The target is a MerR family transcriptional regulator from Kitasatospora phosalacinea, possibly just one domain of it. The site is mostly helical, with an arginine-rich stretch, a small loop containing a proline, and a helix lined with glutamates. The binder is a nanobody, numbered sequentially along its chain rather than by an antibody scheme.

Target sequence: MREIKPEPPPEGLTIAEAAEWTGVSVHTLRYYERAGLVVTGIDRTPGGRRRYHHRDLRWIDVCTRLRATGMPIRTLRRYADLVAAGVGNEPERLALLESHRAEVAERLAELGAHLAAIDHKVTTYRARLAEGSAEGLWAPAPLEAPPEAPVDEPLNKP

Starting nanobody: EVQLVESGGGTVQPGGSLRLSCEVSGTGFIFLTAGWDRQAPGKQRELVATIDRNGLITYADSVKGRFAISRDKDKNTVYLEMNNLKPEDTAVYYCDVGYRYYGSFPAEESWGQGTQVTVSS

Predicted structure:
Amino acid sequence: MREIKPEPPPEGLTIAEAAEWTGVSVHTLRYYERAGLVVTGIDRTPGGRRRYHHRDLRWIDVCTRLRATGMPIRTLRRYADLVAAGVGNEPERLALLESHRAEVAERLAELGAHLAAIDHKVTTYRARLAEGSAEGLWAPAPLEAPPEAPVDEPLNKP
Amino acid sequence: EVQLVESGGGTVQPGGSLRLSCEVSGTGFIFLTAGWDRQAPGKQRELVATIDRNGLITYADSVKGRFAISRDKDKNTVYLEMNNLKPEDTAVYYCDVGYRYYGSFPAEESWGQGTQVTVSS
Repeated sequence: MREIKPEPPPEGLTIAEAAEWTGVSVHTLRYYERAGLVVTGIDRTPGGRRRYHHRDLRWIDVCTRLRATGMPIRTLRRYADLVAAGVGNEPERLALLESHRAEVAERLAELGAHLAAIDHKVTTYRARLAEGSAEGLWAPAPLEAPPEAPVDEPLNKP
Repeated sequence: EVQLVESGGGTVQPGGSLRLSCEVSGTGFIFLTAGWDRQAPGKQRELVATIDRNGLITYADSVKGRFAISRDKDKNTVYLEMNNLKPEDTAVYYCDVGYRYYGSFPAEESWGQGTQVTVSS
């Protein structure tokens, strides 16, 4: 659950404050700007310092959330360009998002296959432990000295 | 690592044509997207064309109808066919590719060194 964040003051946030607000590093904020992603236009003081207003912070949050889904920078730049171009291109934005959705769905399927492989191992070990036959599962071959004699049968019984 | 080699730049007269190539090398990666940017002296970098793994293609308005991006999966190469070239198309053209590895979540990027296109008046 995302924390409700206070609205920034009218003078805006410094880059350090914006990094704290958005949850990304100052390095990431500078990178987003250089990459052409910050299409809201960051205000500057007469001394040239950046001031992030609420609209900028919300947009940076959108970029960050899209990047967290594994969206490539080139795809996000195109999306940002469409947003900057204004109204009327929403179907093109949707096409980009739908194409990326398909990629995310494929990554989900890949992770699901990995989970299934682990589930198979877990199921095998659970069954063997319940039967008392787990000692036959894969183990590295003993070298030359076998383990010391196993504990007598009464010690190995419940 | 994924590496890129651009080629195909050069000098042409207005109205001429060029084909840029971006050969992508590397193993074990999944292609996500690729495209071309350009940057003329004193100007900001412009996204020219994009193609993704699902075949979605986009162009900058300034090149629509004149440029065509394509991908040859067998050669692992991205092409930009540039037709009806104008002096304002003069720039360094950069290829980049977005990719990931199987089971990996973050997208990664690789960039080419750029190839010069000059349209002499």

Every structure and binding outcome here is a prediction, and nothing has been measured. Each round makes one or more replacements in the parent, meaning the best design so far, and is judged against it.

## Round 1: position 105

What does F105L do? In the nanobody's CDR3, Phe105 rests against the target's Thr69 and Arg107 and hydrogen-bonds to that arginine through its backbone.

Predicted binding is essentially unchanged, so the parent stays. Leu105 gives up the side-chain contacts but keeps the backbone bond, while the binder's Tyr59 gains a backbone hydrogen bond to the target's Arg78. The ring seems dispensable here, unless the new bond offsets its loss.

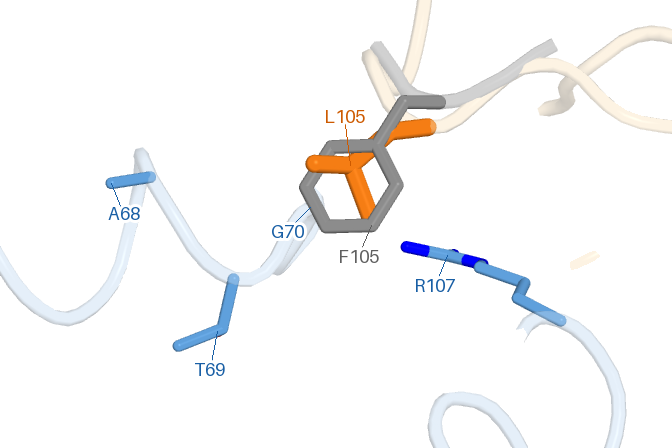
F105L near the target's Thr69 and Arg107, with the old side chain in gray, the new one in orange and target residues in blue. In every panel, a dashed line is a polar contact in that particular model; the text counts only contacts that most of the models share.

## Round 2: position 32

How does L32M fare? Leu32, in CDR1, lies against the target's Pro72 and Glu103.

The replacement makes no real difference to predicted binding and is not kept. Met32 touches the same two residues, suggesting that either flexible, nonpolar side chain can fill this space.

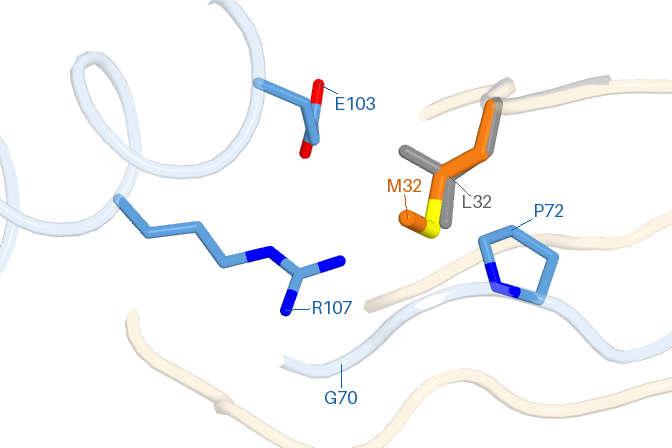
L32M beside the target's Pro72 and Glu103.

## Round 3: positions 56, 59 and 105

What happens with L56F, Y59V and F105S together? In CDR2, Leu56 meets the target's Ala95 and Leu96, and Tyr59 only grazes its Arg78. Phe105 still lies against the target's Thr69 and Arg107.

The trio is predicted to impair binding and is dropped. The nanobody can no longer be placed reliably, so there are no new contacts to read. Phe56 may crowd its patch, or Ser105 may offer too little nonpolar surface, but the effects cannot be separated.

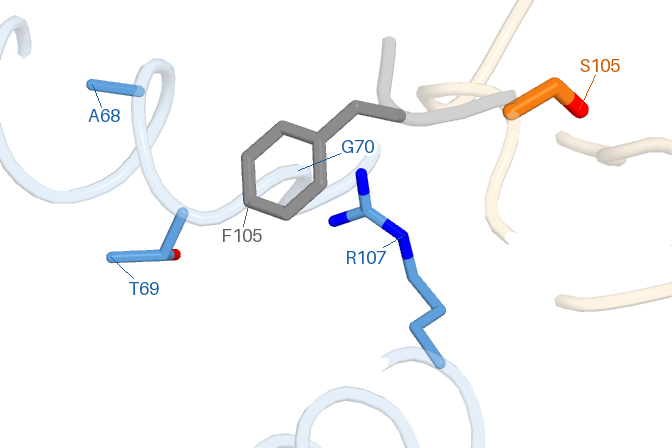
F105S near the target's Thr69, Gly70 and Arg107.

## Round 4: positions 35, 59 and 103

Where do G35L, Y59H and G103H lead? Gly35 in CDR1 and Tyr59 only brush the target's Arg74 and Arg78, respectively. Gly103, in CDR3, makes a backbone hydrogen bond to the target's Glu110.

These replacements are predicted to impair binding severely, leaving the parent in place. No dependable pose emerges. Glycine fits tight spaces and allows unusual backbone angles, so a bulky residue at either 35 or 103 could be responsible.

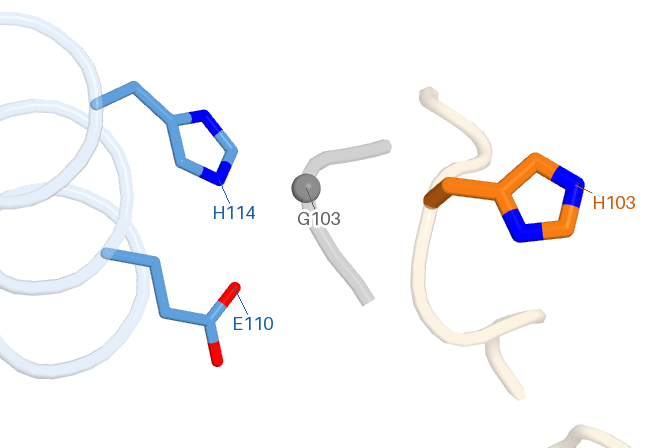
G103H laid onto the parent's pose, near the target's Glu110 and His114.

## Round 5: positions 53 and 54

What comes of R53F with N54Q? In CDR2, Arg53 forms salt bridges with the target's Glu103 and Glu106, while Asn54 hydrogen-bonds to both the side chain and backbone of the target's Ser99.

Together they are predicted to impair binding, and neither is kept. The binding position becomes uncertain. Phenylalanine cannot pair with the two glutamates, which is a plausible cause, though the longer Gln54 may also contribute.

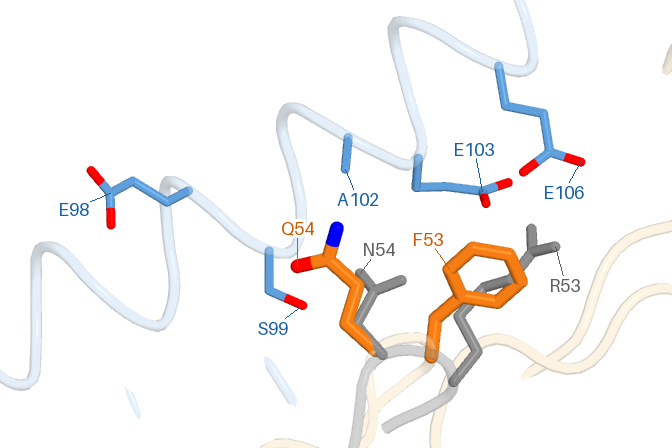
R53F and N54Q laid onto the parent's pose, near the target's Ser99, Glu103 and Glu106.

## Round 6: positions 30, 53 and 102

How do I30G, R53P and Y102P affect the complex? Ile30, in CDR1, has only a glancing contact with the target's Glu110. Arg53 bridges the target's Glu103 and Glu106, and Tyr102 in CDR3 leans on its Glu110 and His114.

The set is predicted to impair binding sharply and is discarded. No trustworthy arrangement is found. Besides removing a charge and an aromatic ring, the two prolines constrain the backbone and might reshape their loops.

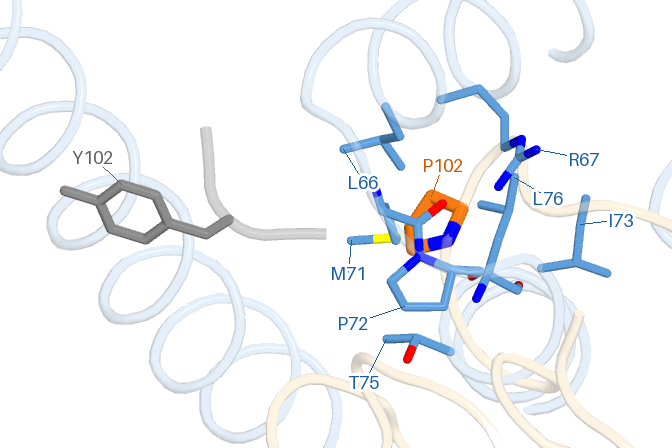
Y102P laid onto the parent's pose, with target residues including Arg67, Pro72 and Ile73.

## Round 7: positions 100 and 102

What is the effect of R100K and Y102H? In CDR3, Arg100 forms salt bridges with the target's Glu103 and Glu110 while lying against its like-charged Arg107. Tyr102 contacts the target's Glu110 and His114.

Although both replacements are fairly conservative, the pair is predicted to impair binding greatly, and the parent stands. The pose is unresolved. Lysine may not span two glutamates as arginine's broad tip does, and histidine offers a smaller ring. Either could matter.

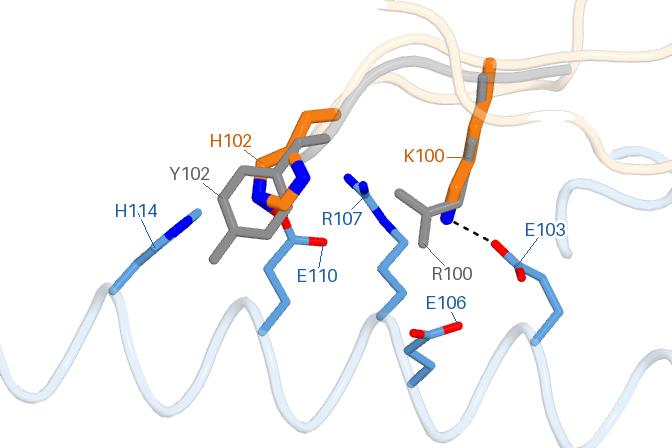
R100K and Y102H near the target's Glu103, Arg107, Glu110 and His114.

## Round 8: positions 33 and 109

How does the nanobody respond to T33V and E109R? Thr33, in CDR1, sits against the target's Pro72 and Arg74. Glu109, in CDR3, forms a salt bridge with the target's Arg67 and touches its Ile73, hydrogen-bonding to that residue's backbone.

This combination is predicted to impair binding heavily and is set aside. It yields no reliable pose. The charge reversal is the natural suspect, since it would bring a positive side chain toward the target's Arg67.

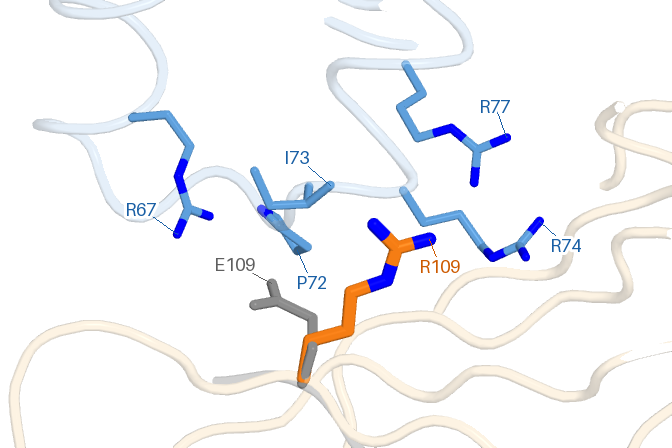
E109R laid onto the parent's pose, near the target's Arg67, Ile73 and Arg74.

## Round 9: position 33

What does T33V do alone? The parent's Thr33 touches the target's Pro72 and Arg74 without hydrogen-bonding to either.

By itself, the replacement is predicted to improve binding, and this design becomes the parent. Val33 keeps both contacts. It has nearly threonine's shape with a methyl in place of the hydroxyl, which probably suits the proline ring and the nonpolar stem of the arginine. The result also points to E109R as the trouble in round 8.

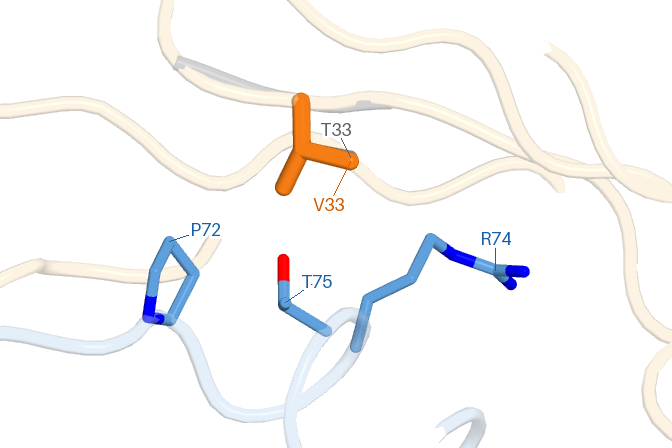
T33V beside the target's Pro72 and Arg74.

## Round 10: positions 32 and 102

What follows from L32N and Y102H? Leu32 contacts the target's Pro72 and Glu103, and Tyr102 its Glu110 and His114.

The two are predicted to impair binding substantially, so the parent is retained. Asn32 keeps the same neighbors, and His102 touches and hydrogen-bonds to the target's Glu110 but loses its His114. A polar amide may suit the proline less well than leucine or methionine does. Y102H has also now appeared in two large setbacks, though never alone.

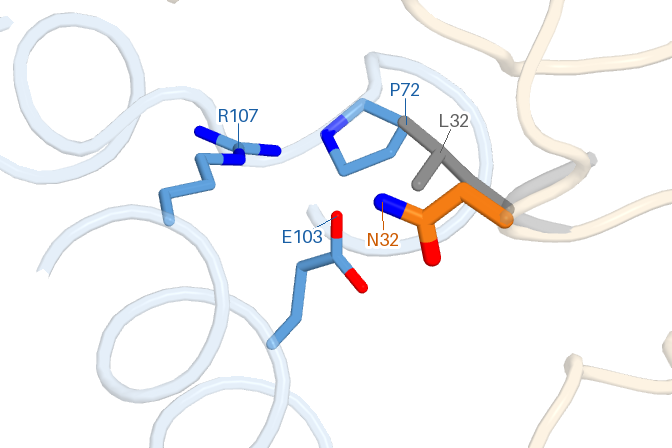
L32N near the target's Pro72, Glu103 and Arg107.

## Round 11: positions 50 and 54

How do T50S and N54Y play out? In CDR2, Thr50 touches and hydrogen-bonds to the target's Arg74, while Asn54 makes its hydrogen bonds to the target's Ser99.

The pair is predicted to improve binding, and both replacements carry forward. Ser50 preserves threonine's contacts. Tyr54 gives up the bonds to Ser99 and lies against the target's Ala102 and Glu103, hydrogen-bonding to both backbones and to the glutamate side chain. That broader contact may explain the gain, but serine's share is unknown.

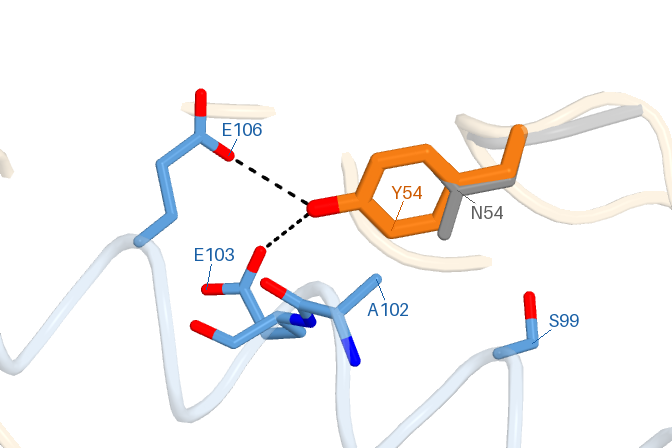
N54Y near the target's Ser99, Ala102, Glu103 and Glu106.

## Round 12: position 54

What about Y54W? The parent's Tyr54 both rests on and hydrogen-bonds to the target's Ala102 and Glu103.

Predicted binding holds about level, and tyrosine stays. Trp54 covers the target's Ser99, Ala102 and Glu103 without those hydrogen bonds. Aromatic coverage of this helix may matter more than the bonds, or the larger ring may make up for them.

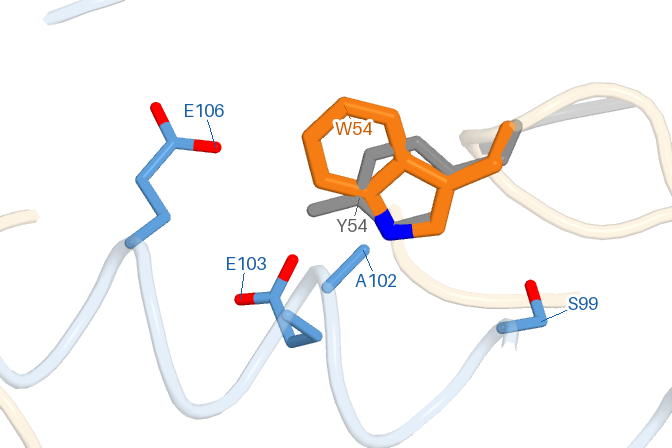
Y54W against the target's Ser99, Ala102 and Glu103.

## Round 13: positions 53, 58 and 107

What do R53K, T58S and A107K bring? Arg53 pairs with the target's Glu103 and Glu106, Thr58 in CDR2 touches its Arg78, and Ala107 in CDR3 touches its Pro72.

All three join the parent, because together they are predicted to improve binding. Lys53 keeps both salt bridges, Ser58 still meets the target's Arg78, and Lys107 finds no stable partner.

Elsewhere, the binder's Arg100 settles against the target's Glu103, and its Pro106 against the target's Gly70 and Arg107. The binder also loses Tyr54's hydrogen bond to the Glu103 side chain, Phe105's backbone bond to Arg107 and Glu109's salt bridge to Arg67. CDR3 appears to shift, but these mixed changes do not clearly explain the gain.

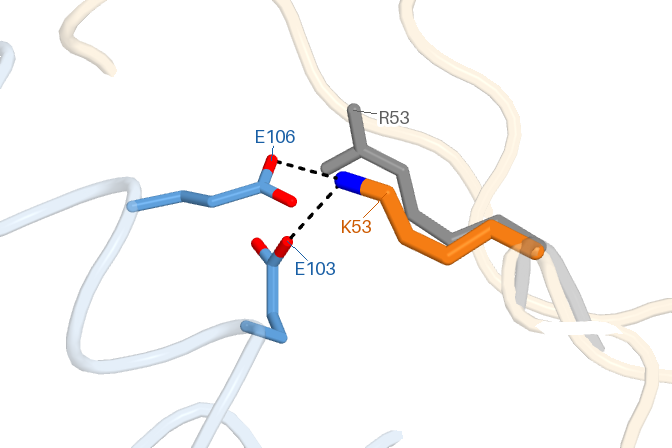
R53K beside the target's Glu103 and Glu106.

## Round 14: positions 58 and 106

What results from S58T with P106E? Ser58 touches the target's Arg78, and Pro106 in CDR3 nestles against its Gly70 and Arg107.

This pair is predicted to impair binding and is not adopted. Thr58 keeps the arginine contact, while Glu106 makes no lasting contact with the target. The binder's Phe105 leaves the target's Ala68 and Thr69, and its Arg100 fits less closely against the target's Glu103.

The binder's Lys107 now touches the target's Gly70 and approaches the like-charged Arg67, while its Tyr59 gains a backbone bond to the target's Arg78. Losing the rigid proline may unsettle CDR3, although Thr58 cannot be cleared.

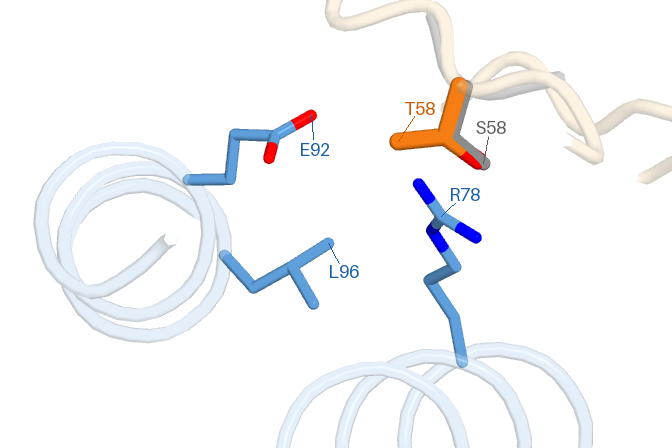
S58T near the target's Arg78, Glu92 and Leu96.

## Round 15: positions 53, 100 and 103

What happens with K53Y, R100D and G103H? Lys53 bridges the target's Glu103 and Glu106, Arg100 bridges its Glu103 and Glu110 beside its Arg107, and Gly103 bonds to its Glu110 through the backbone.

The replacements are predicted to impair binding drastically, and the parent remains. No credible pose is found. Removing two positive charges and adding a negative one probably suits the glutamate-lined helix poorly, and His103 may add crowding.

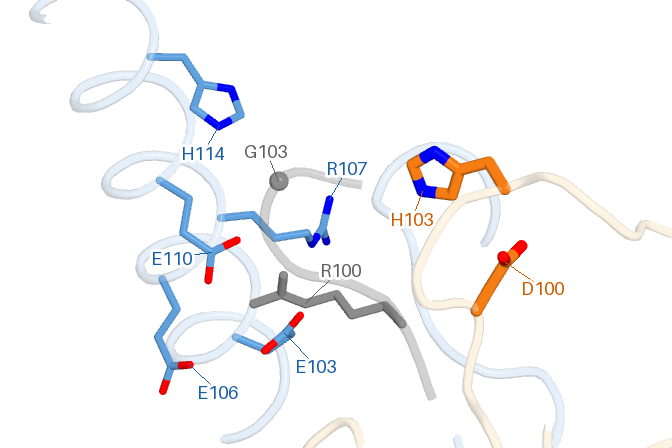
R100D and G103H laid onto the parent's pose, near the target's Glu103, Glu106, Arg107 and Glu110.

## The resulting design and the target's preferences

The best design comes from round 13 and carries T33V, T50S, R53K, N54Y, T58S and A107K. It has a confidently modelled interface and is predicted to bind far better than the starting nanobody.

Final nanobody: EVQLVESGGGTVQPGGSLRLSCEVSGTGFIFLVAGWDRQAPGKQRELVASIDKYGLISYADSVKGRFAISRDKDKNTVYLEMNNLKPEDTAVYYCDVGYRYYGSFPKEESWGQGTQVTVSS

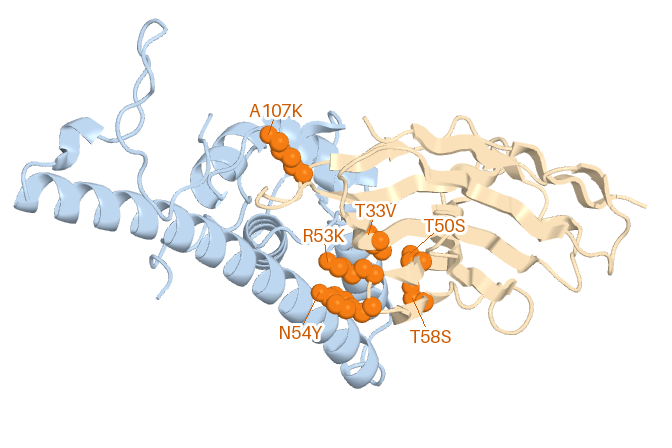
The whole final complex, with the target in pale blue, the binder in pale orange and side chains that differ from the start as orange spheres.

The predictions favor a binder that matches both charged regions of the site. Facing the target's Glu103, Glu106 and Glu110, they favor lysine or arginine at binder position 53 and arginine at 100. On the basic side, the binder's Asp37 pairs with the target's Arg74 and Arg77, and its Asp96 with Arg74. These aspartates are never varied, so their value is inferred from contacts alone.

Around the target's Pro72, nonpolar side chains are favored: leucine or methionine at binder position 32 and valine at 33, the only gain traced to a single replacement. Tyrosine and tryptophan do about equally well at 54, against the target's Ala102 and Glu103. Small hydroxyl-bearing residues at 50 and 58 meet the target's Arg74 and Arg78.

The predictions argue against a positive charge at binder position 109 and against removing the positive charges at 53 and 100. They also favor keeping the binder's Tyr102, Gly103 and Pro106, with the caution that each is only ever replaced alongside other residues.